Side-chain edits in a minibinder against PhoP

The target is the virulence transcriptional regulatory protein PhoP from a Flavobacteriales bacterium, possibly a single domain of it.

Target sequence: MPHVVLLEDDALVRTLLTRRMLENRWQVTALADARSLDILLRQGLPDLIVVDIGLPHLDGLTVVEDLRARGITVPVLVLTAYDQPHLIAAVRGAGADDLVQKPCDHEVLIERMQRLMAA

Starting binder sequence: MSRRDRIKVRAREKFREVVREEQGEEAGDEKLRELADDIDQAVDYALDWFPGMTAEEVVDDVADYMMNR

In silico complex, binder last:
């Protein structure tokens, strides 16, 4: 059973995404705050990490950069409301494996996540 | 009545019924009166971010979100 960690500050978006992932029979650990991520990863690595850029205390890119600096190679998908090319390049430069812009079709998001976990 | 308006009506009704089941009939009406605008805003937000969600998905997810606030 795939295990996804979702890092999303907005409780409504966190609820929406978690329910879609559970419907796909995935195990989901949803976190509001990047600080909880470190503790979770010490217990075991998930198959995918989904990060929303715009977390209140830390830039989501900083989260990705930190994971990669620590040698963690778990696939990372970034959710973003940003559509500017320099931000897209920054996401890739931070080490993210894919980016999905909001608003989005949740079925497209699920497909992207499946592809990353199958790689 | 627009699709969003119909979804909002259904979400309010679902929320009231869930509160009634857990906390009693009077609590359902009281909570709905207090939170109806918040429910409407959550429906708008969900559809703005995920326009492909079905009405049923939005209604159930918003009700769940409101119960866990």
């Amino acid at each position: 059973m795939p295990h996804v960690v979702l890092l999303e500050d907005d409780a409504l978006v966190r609820t929406l995404l978690t329910r879609r992932m559970l419907e796909n029979r995935w195990q989901v650990t949803a976190l509001a705050d990047a600080r909880s991520l470190d503790i979770l990863l010490r217990q075991g690595l998930p198959d995918l990490i989904v990060v929303d850029i715009g977390l209140p205390h830390l830039d989501g890119l900083t989260v990705v950069e930190d994971l990669r600096a620590r040698g963690i190679t778990v696939p990372v998908l970034v959710l973003t409301a940003y559509d500017q090319p320099h931000l897209i390049a920054a996401v890739r430069g931070a080490g993210a494996d894919d980016l999905v812009q909001k608003p989005c079709d949740h079925e497209v998001l699920i497909e992207r996540m499946q592809r990353l976990m199958a790689a | 009545m627009s699709r969003r308006d119909r979804i909002k009506v259904r979400a309010r009704e679902k929320f009231r019924e869930v509160v009634r089941e857990e906390q009693g009939e009077e609590a359902g009406d009281e909570k709905l009166r207090e939170l109806a605008d918040d429910i409407d805003q959550a429906v708008d937000y969900a559809l703005d971010w995920f326009p492909g969600m079905t009405a049923e998905e939005v209604v159930d997810d918003v009700a769940d979100y409101m119960m866990n606030r």

Every structure and binding effect described here is a computer prediction, not a measurement.

The binder's W49, in helix 2, rests against the target's A81 and K102. Is predicted binding stronger or weaker with W49L? Stronger, so this mutant becomes the incumbent, the design that edits are made on and judged against. Leucine gives up A81 but keeps K102 and a backbone-to-backbone hydrogen bond with the target's C104. The large ring seems dispensable, though the contacts don't explain the gain.

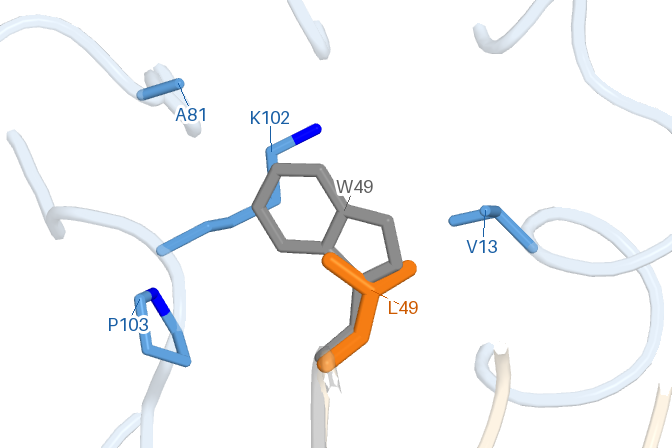
W49L, with the old side chain in gray, the new one in orange, and target residues V13, A81, K102 and P103 in blue. Here and below, any dashes link polar atoms that lie close in one sampled model; the text counts only contacts that most of the models share.

In helix 3, the binder's E57 forms a salt bridge with the target's R20 but sits near the target's E23, another negative charge. What does E57Y do to modelled binding? It impairs it, and the incumbent stays. Tyrosine touches the target's R20, E23 and H106 and hydrogen-bonds to E23. However, the salt bridge goes and contacts shift elsewhere, suggesting that the ring is accommodated at a cost.

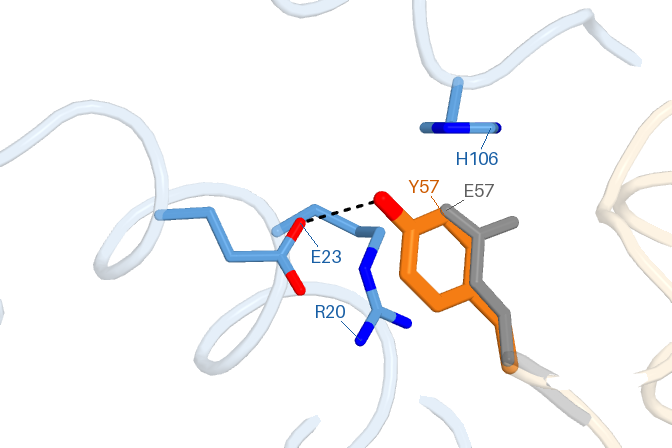
E57Y beside the target's R20, E23 and H106.

The binder's D60, also in helix 3, only grazes the target's R19. Does D60A make a better binder in the prediction? No, it is about the same, and the edit is not kept. Alanine is similarly peripheral, so the acid here probably contributes little.

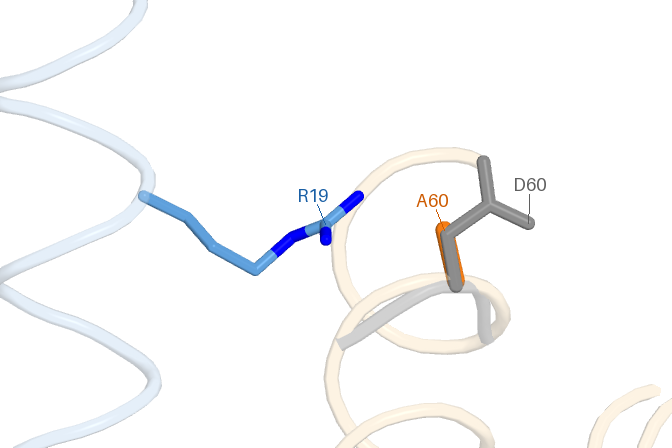
D60A near the target's R19.

Further along that helix, the binder's Y65 lies against the target's A11, L12 and T15. Is the Y65L mutant expected to bind less or more tightly than the incumbent? Far less tightly. The binder can no longer be placed reliably on the target, so there are no new contacts to read. Leucine may be a poor substitute for a broad, flat ring.

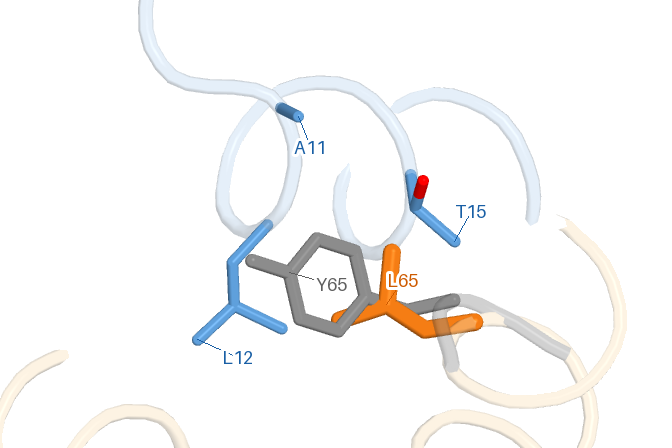
Y65L with target residues A11, L12 and T15.

From the loop between helices 2 and 3, the binder's F50 nestles among the target's L16, L17, C104 and H106. Could F50I boost affinity? No, it is predicted to reduce it sharply. Isoleucine retains only H106. Although still hydrophobic, the shorter, branched side chain apparently cannot reach the two target leucines.

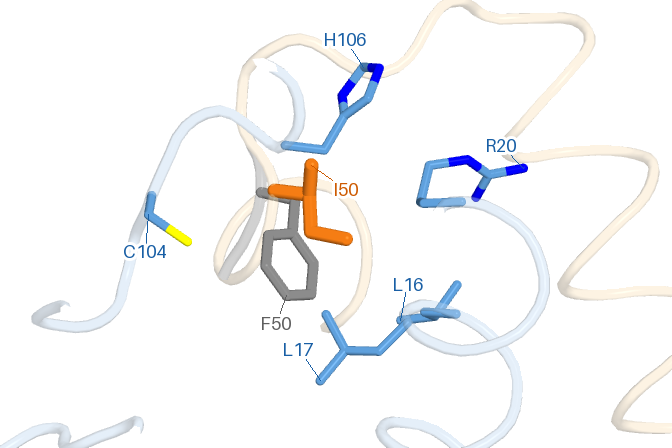
F50I among the target's L16, L17, R20, C104 and H106.

The binder's A42, in helix 2, just brushes the target's L12. Does computed binding come out stronger or weaker with A42L? Much weaker. Leucine does meet L12, but the binder's A46 loses the target's L16, and the binder's Y65 loses the target's T15. Other contacts appear, so the added bulk may be nudging the binder into a poorer fit.

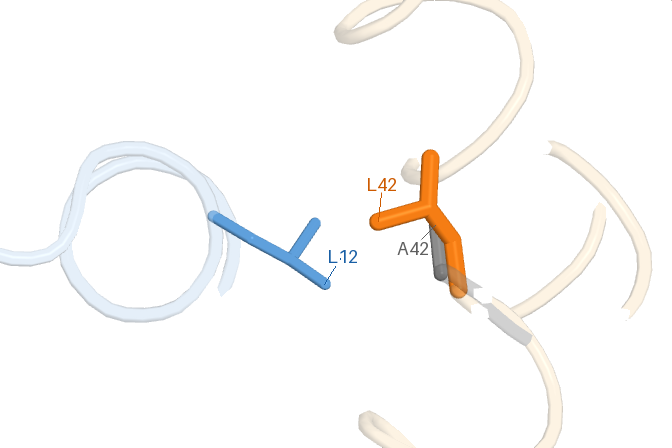
A42L next to the target's L12.

Y65V replaces the binder ring that covers the target's A11, L12 and T15. Its effect on predicted binding? It impairs it badly. Valine still touches L12 and T15 but misses A11. As with leucine, a smaller aliphatic group seems unable to cover this target helix as tyrosine does.

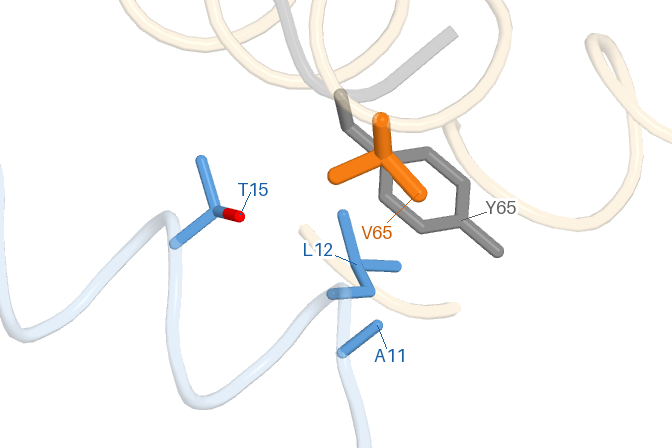
Y65V alongside the target's A11, L12 and T15.

The binder's loop residue M53 leans on the target's L16. Does M53L make this a better binder in the model? Yes, it does, and the incumbent is now W49L+M53L. Leucine trades L16 for the target's R20 and H106, while the binder's F50 exchanges H106 for the target's V13. A similarly sized but less flexible side chain may seat the loop better.

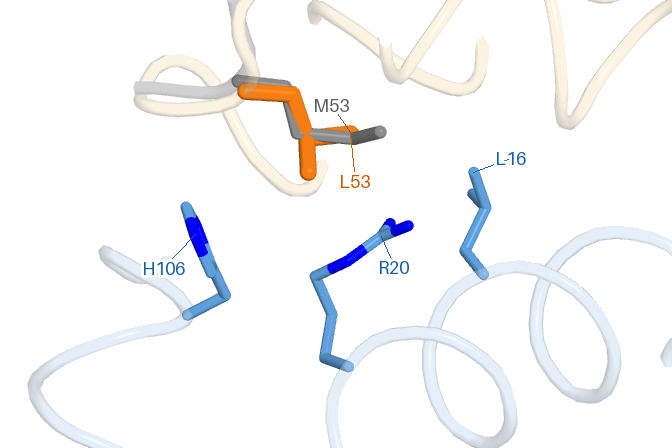
M53L with the target's L16, R20 and H106.

The binder's F50 now contacts the target's V13, L16, L17 and C104. Should we expect the F50W mutant to hold the target less or more tightly? Much less tightly. Tryptophan keeps L16 and L17 but leaves V13 and C104 for the target's D105, H106 and L109. The binder's E57 also loses its salt bridge, hinting that the larger ring disturbs its surroundings.

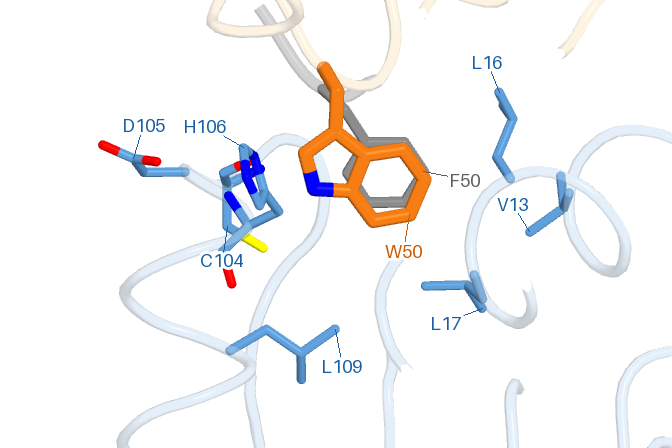
F50W amid target residues V13, L16, L17, C104, D105, H106 and L109.

The binder's L49 touches the target's K102 and hydrogen-bonds to the target's C104. Could L49V raise affinity? No, predicted binding stays about level, so leucine remains. Valine preserves both interactions. The hydrogen bond joins backbone atoms, which may explain why the side chain has some latitude.

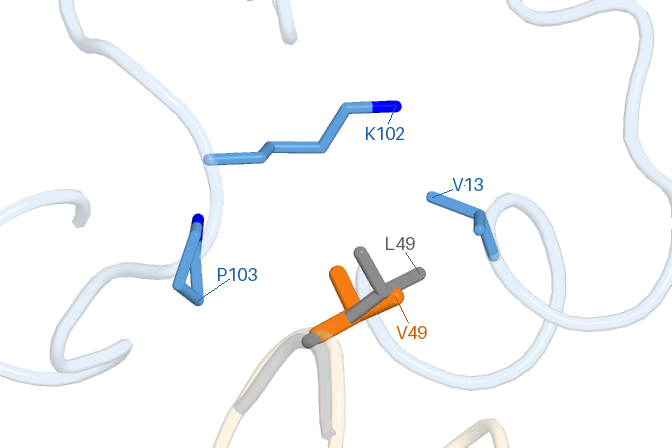
L49V near the target's V13, K102 and P103.

The binder's E57 still pairs with the target's R20 while lying close to the target's acidic E23. Stronger or weaker: which describes the E57Q mutant's modelled binding? Stronger, and the edit joins the incumbent. Glutamine forfeits the salt bridge but stays against R20 and hydrogen-bonds to E23. It probably relieves charge repulsion without the bulk that tyrosine brings.

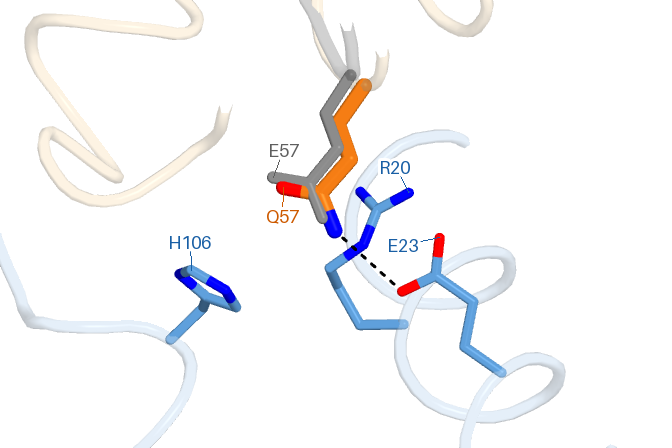
E57Q with target residues R20, E23 and H106.

In helix 3, the binder's D64 makes a salt bridge with the target's R19. How does D64E affect computed binding? Hardly at all, and aspartate stays. Glutamate keeps the bridge and also reaches the target's T15, an extra contact that appears to add little.

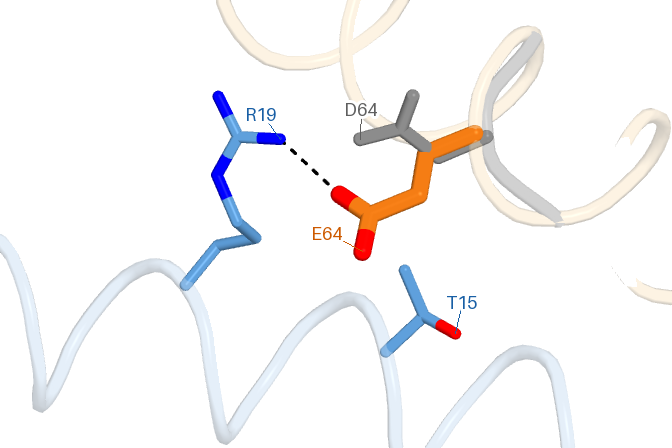
D64E beside the target's T15 and R19.

The binder's L53 sits against the target's R20 and H106. Does L53W give a better predicted binder? No, a far worse one. No trustworthy arrangement of the complex emerges, so the cause is uncertain. Tryptophan may simply be too large for a spot that accepts methionine and leucine.

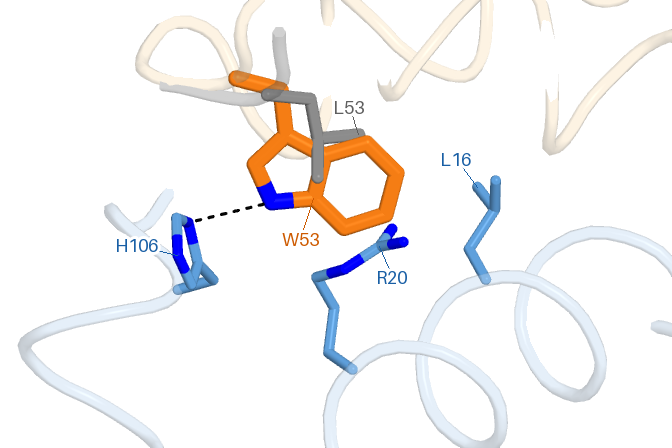
L53W and the target's L16, R20 and H106.

In the incumbent, Y65 touches the target's A11 and L12. Is the Y65I mutant predicted to bind less or more strongly? Far less strongly. Isoleucine contacts the target's L12 and T15 but, like valine, misses A11. Hydrophobicity alone seems insufficient to replace tyrosine's shape and reach.

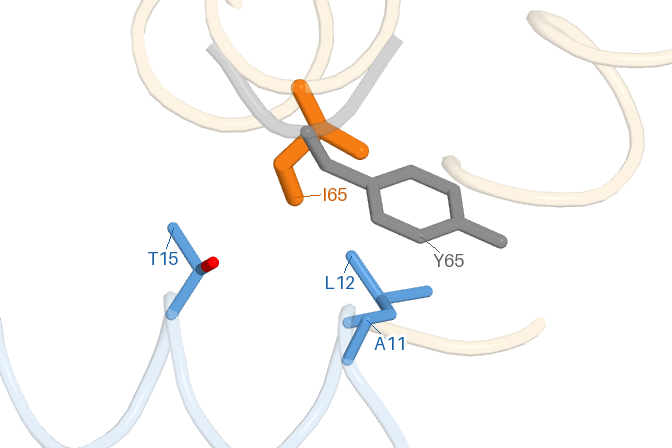
Y65I next to target residues A11, L12 and T15.

The binder's Q57 lies along the target's R20 and hydrogen-bonds to the target's E23. Could Q57W strengthen binding? No, it is expected to weaken it greatly. Tryptophan keeps both interactions and adds the target's H106, so the contacts alone don't account for the drop. Crowding by the rigid ring is one possibility.

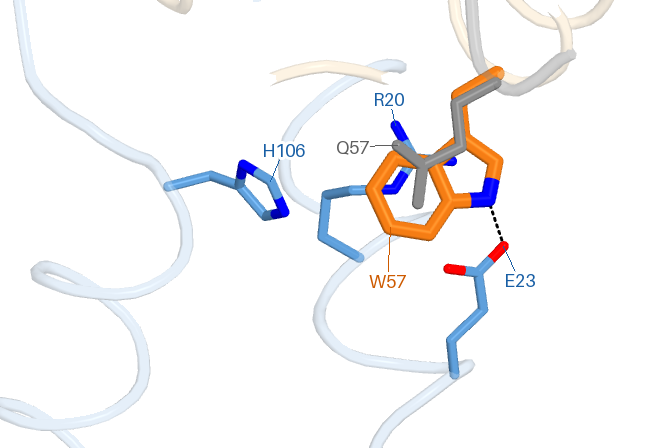
Q57W among the target's R20, E23 and H106.

Q57Y replaces the same binder glutamine, the partner of the target's R20 and E23. Is predicted binding stronger or weaker? Much weaker, so glutamine stays. Tyrosine touches both residues and still hydrogen-bonds to E23, but the binder's L53 loses contact with R20. Every aromatic mutant here makes that hydrogen bond and still fares worse, which points to size or shape as the problem.

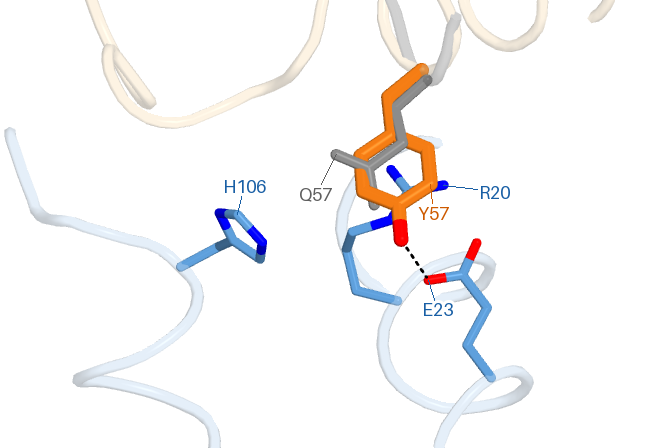
Q57Y near target residues R20, E23 and H106.

The best design overall is W49L+M53L+E57Q, which has a confidently modelled interface and is predicted to bind far better than the start.

Final binder sequence: MSRRDRIKVRAREKFREVVREEQGEEAGDEKLRELADDIDQAVDYALDLFPGLTAEQVVDDVADYMMNR

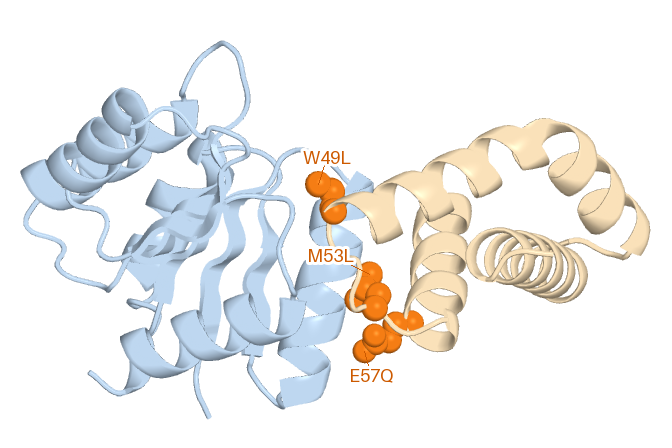
The final complex, with the target in pale blue, the binder in pale orange and the side chains changed by W49L+M53L+E57Q as orange spheres.

Against this target, the predictions favor two aromatic anchors on the binder: F50 against the target's L16, L17, C104 and H106, and Y65 over the target's A11 and L12. Around them, moderate size does best. That means leucine or valine at binder position 49, whose backbone bonds to the target's C104, leucine at 53 against the target's R20 and H106, and neutral glutamine at 57 beside the target's E23.

Either acid serves at binder position 64, opposite the target's R19, and position 60 tolerates alanine. The binder's Y45, A46 and D61 also sit in the interface, with Y45 hydrogen-bonding to the target's D10 and D61 forming a salt bridge with the target's R20, but no mutant tests their importance.

The predictions argue against aliphatic replacements for the binder's Y65, isoleucine or tryptophan at 50, leucine at 42, tryptophan at 49 or 53, and aromatic rings at 57. They favor side chains that fit the available space over ones that merely touch more of the target.